# Fitting a minibinder to an acidic, partly greasy site on a DUF177 protein

How can a small protein cover exposed hydrophobic side chains while also satisfying the carboxylates and backbone groups around them? That is the problem posed by this site on a DUF177 domain-containing protein from Lentisphaerota.

Target sequence, possibly a single domain: MIAFSVSALEKAPVKRSGTLPAEFLDLADDDQFSTAGEFEYDLTAQLVSGGVLVSGKISAPFASECGRCLAPVKFTLSVDDLHIFFELPENLEILEVDEDLRAELLLQLPMNPLCSPDCQGLCPECGCNLNNQNCSCCIENTAEKVSPWSALDSLKL

Starting binder, 63 residues: SVREAIRILRLIYNILRKGSNREAYREAYKILKKLLKKYHGNKRIRRAARRLERLLKFLEKQQ

The binder meets the site with its first and third helices. Each trial alters the reference, meaning the best design so far. All structures and outcomes here come from computation, not from measurement.

## 1. Position 13

Next to the reference, the variant with Y to Q at position 13 is predicted to bind far worse. In helix 1, Y13 hydrogen-bonds to target E104 and Q108 and lies against both and L107. The variant cannot be placed reliably. Glutamine can form hydrogen bonds, but probably lacks the ring's reach and packing surface.

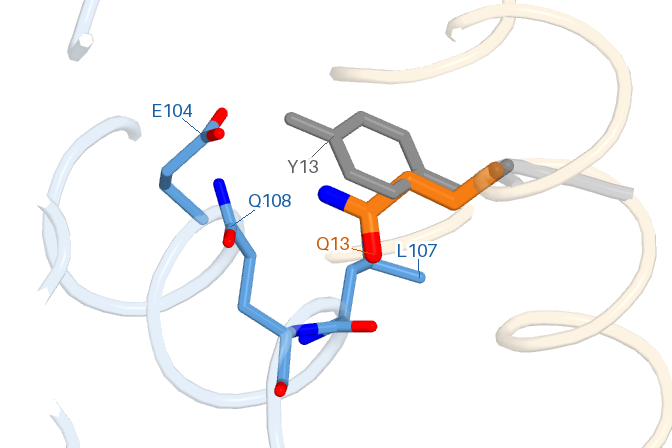
Y to Q at position 13, overlaid on the earlier pose near target E104, L107 and Q108, with the old side chain gray, the new orange and the target blue. The close-ups each come from a single predicted structure, whose polar contacts are dashed; the discussion ignores those that don't recur across predictions.

## 2. Positions 9 and 54

Together, L to H at position 9 and R to I at position 54 greatly destabilize the modelled complex. L9 only grazes target L107, while R54, in helix 3, pairs with target D100. Isoleucine cannot make that salt bridge, and histidine adds polarity, but neither change can be blamed individually.

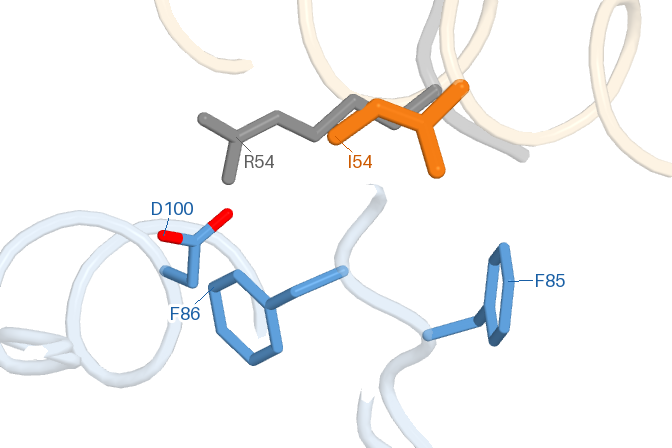
R to I at position 54, overlaid on the earlier pose near target F85, F86 and D100.

## 3. Position 52

With L to A at position 52, predicted affinity probably sinks below the reference. L52 rests against target L107 from helix 3. The variant's placement is uncertain, but a methyl group likely covers too little of that leucine.

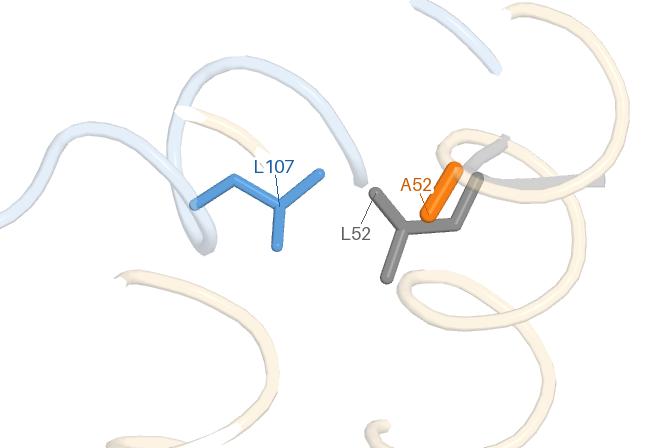
L to A at position 52, with target L107.

## 4. Position 48

A to N at position 48 is strongly unfavorable for predicted binding. A48 also sits against target L107, and no dependable pose emerges without it. A larger, polar amide probably fits badly in this close hydrophobic contact.

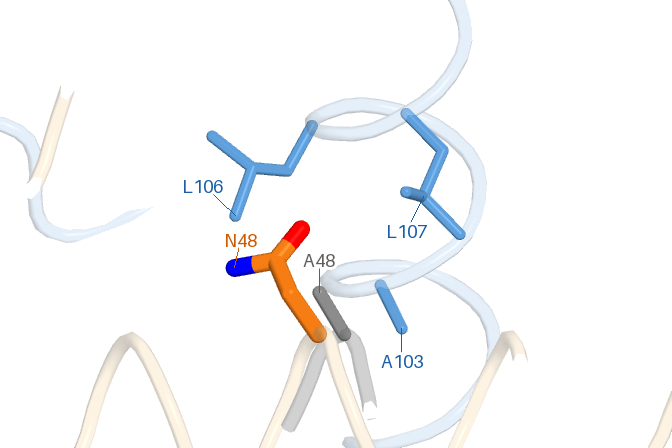
A to N at position 48, overlaid on the earlier pose near target A103, L106 and L107.

## 5. Position 13

There is reason to expect that Y to W at position 13 weakens binding. Tryptophan remains aromatic, but is bulkier and has no hydroxyl to offer target E104 and Q108. Either difference could matter, since the variant's contacts are unresolved.

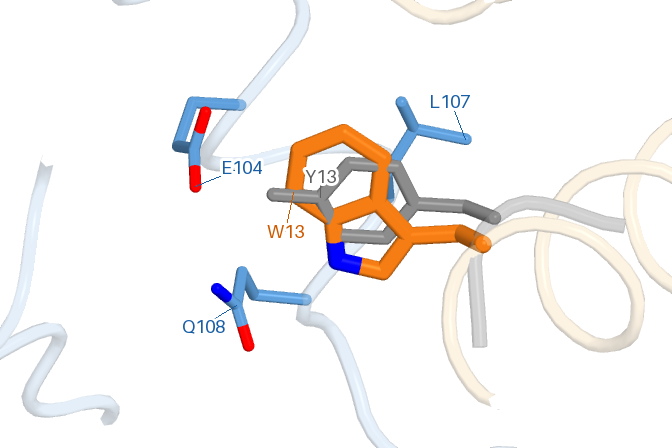
Y to W at position 13, with target E104, L107 and Q108.

## 6. Position 43

Compared with the reference, the variant with K to Y at position 43 is predicted to bind worse. K43, in helix 3, forms a salt bridge with target D26. The new arrangement is unclear, but a neutral ring presumably suits this acidic loop less well.

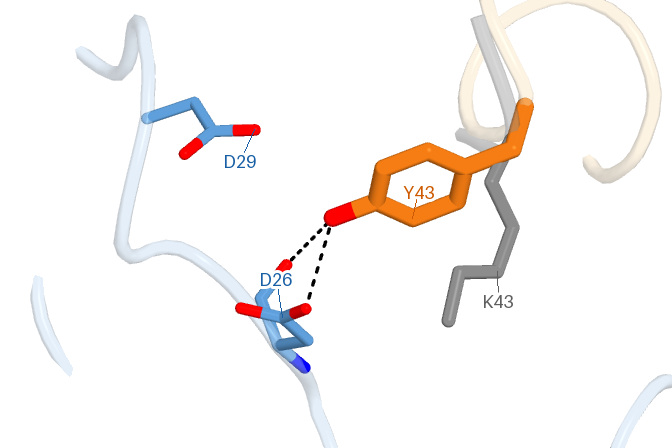
K to Y at position 43, with target D26 and D29.

## 7. Position 3

R to N at position 3 stabilizes the modelled complex. R3 paired with target D31 and leaned on Q32, whereas N3 hydrogen-bonds to the backbone of target D29 and rests on D31. Binder R7 leaves target M111 and N112 to take over the D31 salt bridge, and binder R50 gains one with target D100. The benefit may lie in this wider rearrangement. The variant becomes the reference.

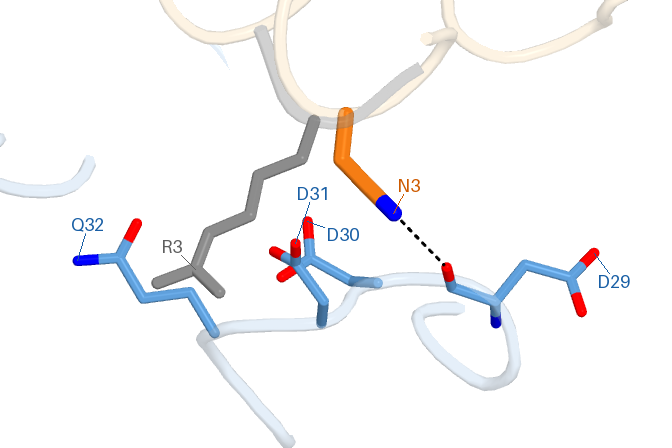
R to N at position 3, with target D29, D30, D31 and Q32.

## 8. Position 44

With R to Y at position 44, predicted affinity probably falls far below the reference. From helix 3, R44 pairs with target D30, hydrogen-bonds to the D29 backbone and lies against L106. The variant finds no reliable pose, perhaps because this acidic loop prefers a flexible cation to a rigid ring.

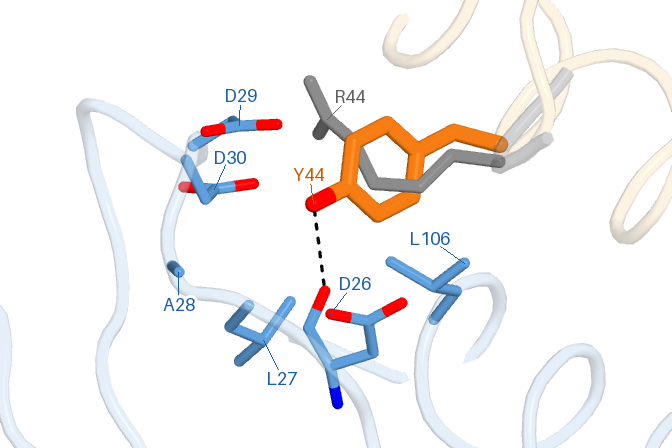
R to Y at position 44, with target D26 through D30 and L106.

## 9. Position 48

A to Q at position 48 is highly unfavorable for computed binding, and leaves the binder's placement in doubt. Both amides now fail where alanine fits against target L107, suggesting little tolerance for added bulk, polarity or both.

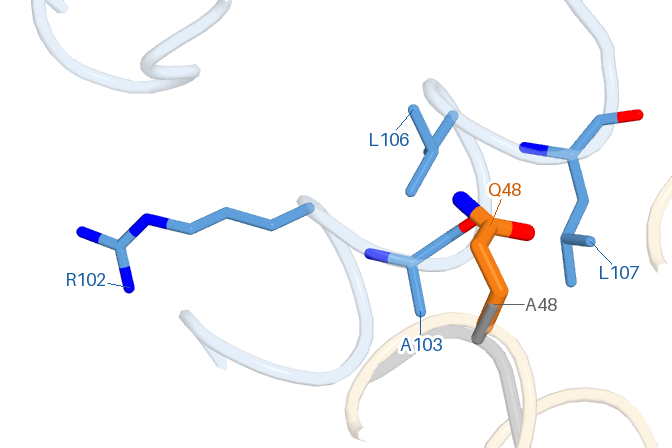
A to Q at position 48, overlaid on the earlier pose near target R102, A103, L106 and L107.

## 10. Positions 54 and 58

There is reason to expect that R to G at position 54, with F to Y at position 58, strengthens binding. R54 contacted target F86 and D100, and F58 lay on target F85. Neither replacement keeps a steady contact, although binder R10 gains a hydrogen bond to the backbone of target L109. These contacts do not readily explain the gain, but the R54 salt bridge appears dispensable. Both changes carry forward.

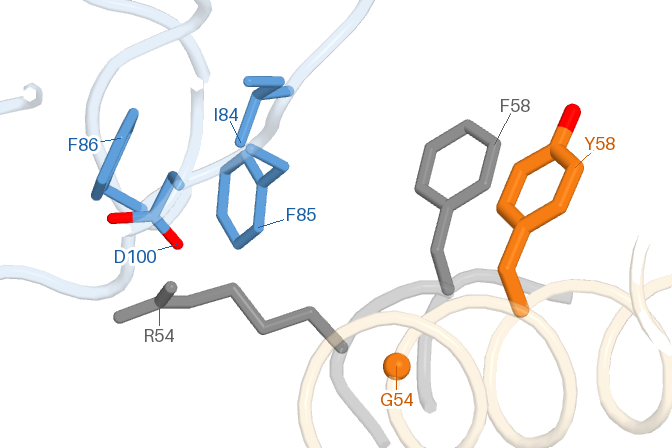
R to G at position 54 and F to Y at position 58, with target I84, F85, F86 and D100.

## 11. Position 11

Next to the reference, the variant with L to I at position 11 is predicted to bind worse. L11 only brushes target M111, whereas I11 packs against it, as does binder R7. The added contacts do not explain the loss, though β-branched isoleucine may suit helix 1 less well.

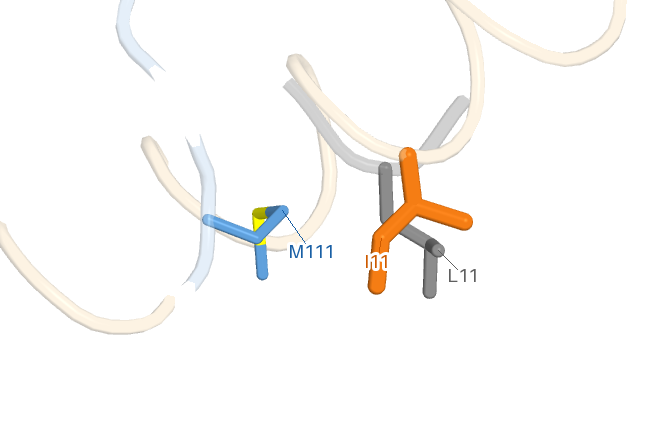
L to I at position 11, with target M111.

## 12. Position 44

R to K at position 44 makes the modelled complex more stable. R44 paired with target D30 and touched L106. K44 instead lies against target D26 and hydrogen-bonds to its backbone, while binder N3 gains a bond to the backbone of target D31. Unlike tyrosine, lysine keeps a flexible positive charge by the acidic loop, and may fit there more easily than arginine. This becomes the reference.

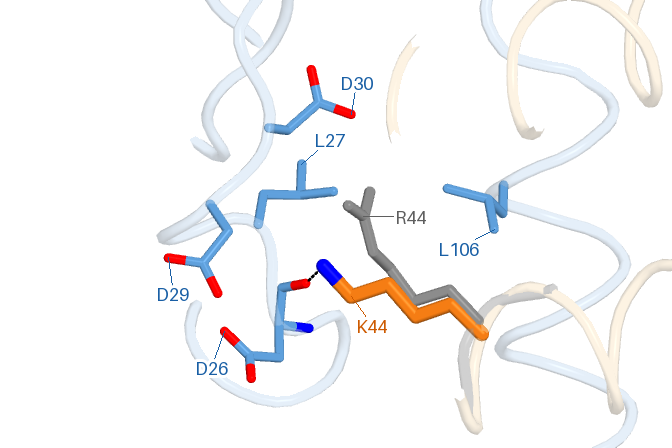
R to K at position 44, with target D26, L27, D29, D30 and L106.

## 13. Position 17

With R to E at position 17, predicted affinity probably drops far below the reference. R17 makes only glancing contact with target Q108 here, but paired with target D81 in the starting design. No trustworthy pose remains, plausibly because the acidic surface repels glutamate.

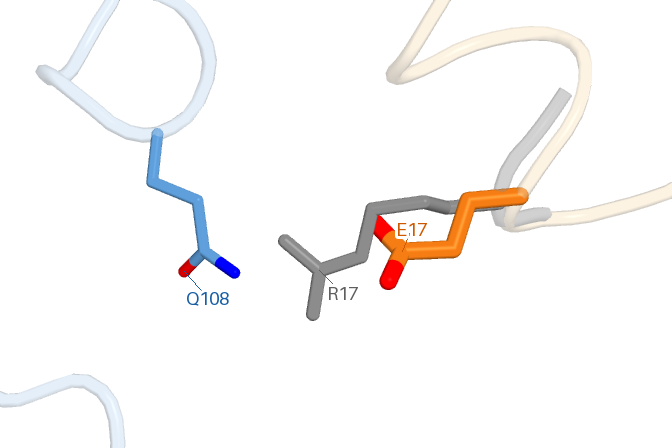
R to E at position 17, overlaid on the earlier pose near target Q108.

## 14. Position 31

I to V at position 31 is unfavorable for predicted binding. Binder I31, in helix 2, has no consistent target contact, and V31 merely skims target L152. The interface offers no clear explanation, though the smaller side chain might loosen the binder's own packing.

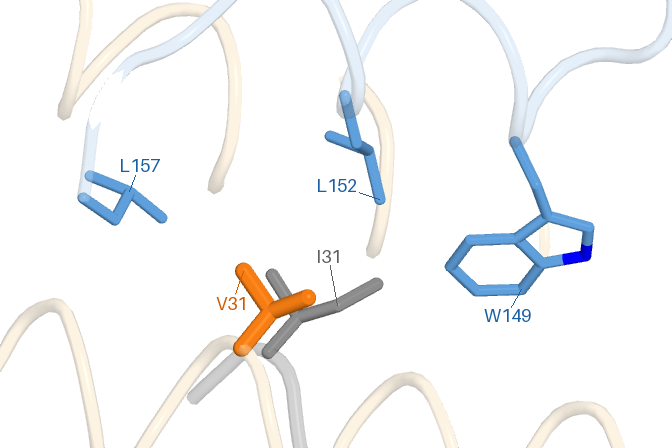
I to V at position 31, with target W149, L152 and L157.

## 15. Position 13

Y to W at position 13, now on the current reference, is expected to make binding much weaker. Y13 still hydrogen-bonds to target E104 and Q108, and tryptophan again yields no settled pose. The preference for tyrosine thus survives the intervening changes.

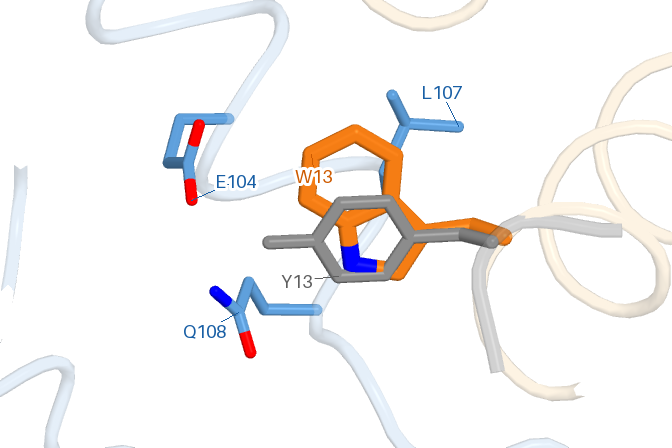
Y to W at position 13, with target E104, L107 and Q108.

## 16. Position 14

Against the reference, the variant with N to R at position 14 is predicted to bind better. N14 hardly reaches target M111. R14 lies against it and hydrogen-bonds to the backbone of target L107, Q108 and L109, while binder R17 regains its salt bridge with target D81. Arginine's length and multiple donors probably suit the carbonyls exposed where the target helix ends. The change is kept.

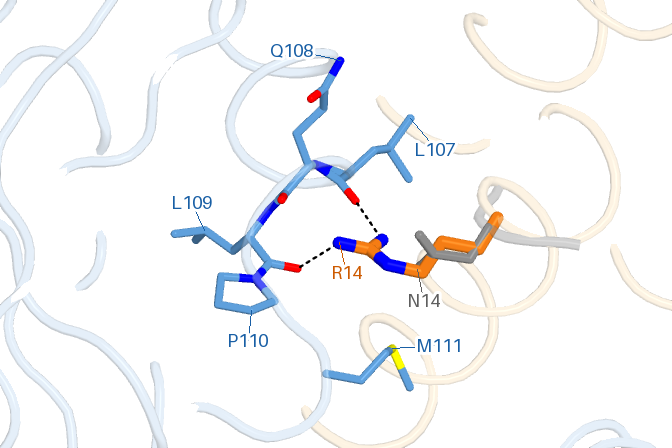
N to R at position 14, with target L107 through M111.

## 17. Position 13

Y to F at position 13 severely destabilizes the modelled complex, leaving its geometry uncertain. Only the hydroxyl is removed, which points to the hydrogen bonds with target E104 and Q108. Taken with glutamine and tryptophan, this suggests that the site needs both ring and hydroxyl.

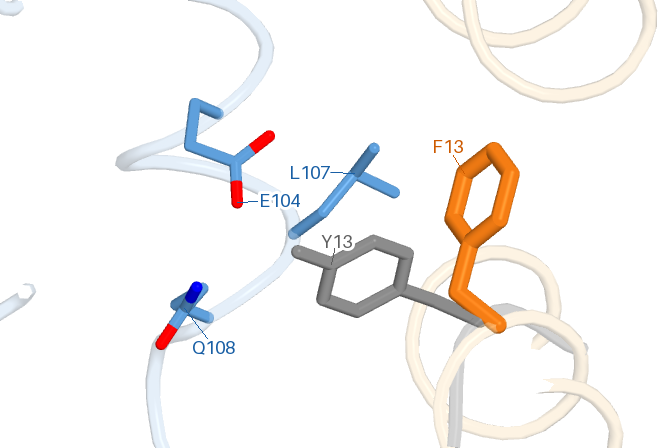
Y to F at position 13, overlaid on the earlier pose near target E104, L107 and Q108.

## 18. Positions 7 and 11

With R to N at position 7 and L to M at position 11, predicted affinity probably rises above the reference. R7 paired with target D31, whereas N7 rests on target M111 and hydrogen-bonds to its backbone. Binder M11, like L11, only grazes that methionine.

Elsewhere, binder N3 loses its contacts, R10 regains its bond to the target L109 backbone, Y13 packs against target E104, and K43 pairs again with target D26. The two changes share the credit, and both are kept.

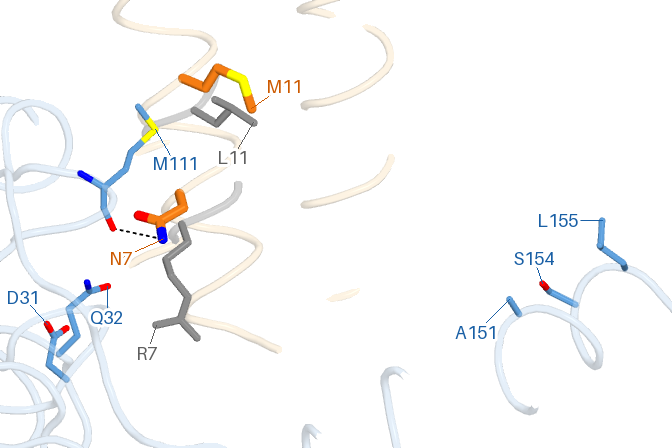
R to N at position 7 and L to M at position 11, with target D31, Q32, M111, A151, S154 and L155.

## What this target wants from a binder

The best design overall comes from trial 18: SVNEAINILRMIYRILRKGSNREAYREAYKILKKLLKKYHGNKKIRRAARRLEGLLKYLEKQQ

It carries N3, N7, M11, R14, K44, G54 and Y58, and is predicted to bind far better than the start, with a confidently modelled interface.

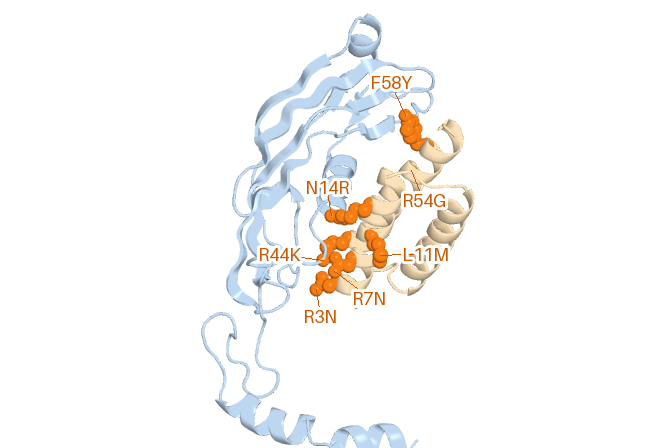
The final complex, with the target pale blue, the binder pale orange and side chains differing from the start as orange spheres.

The predictions favor a close hydrophobic fit around target L107, with small A48 and larger L52, flanked by binder R10 and R51. They favor tyrosine at position 13, packing there while bonding to target E104. Along the target backbone from L106 to M111, they favor hydrogen-bond donors, supplied by N7, R10 and R14.

Around this center, the modelled interface pairs cations with acids: binder R17 with target D81, K43 with D26, K44 now with D31, R47 with E99, R51 with E104 and K61 with E87. Binder Y58 rests on target F85. The pairs involving R47, R51 and K61 were never tested directly, and charge is not needed everywhere, since arginines at 3, 7 and 54 all give way in improved designs.

The predictions argue against Q, W or F at 13, amides at 48, alanine at 52, tyrosine at 43 or 44, and glutamate at 17. Even the conservative isoleucine at 11 and valine at 31 are disfavored.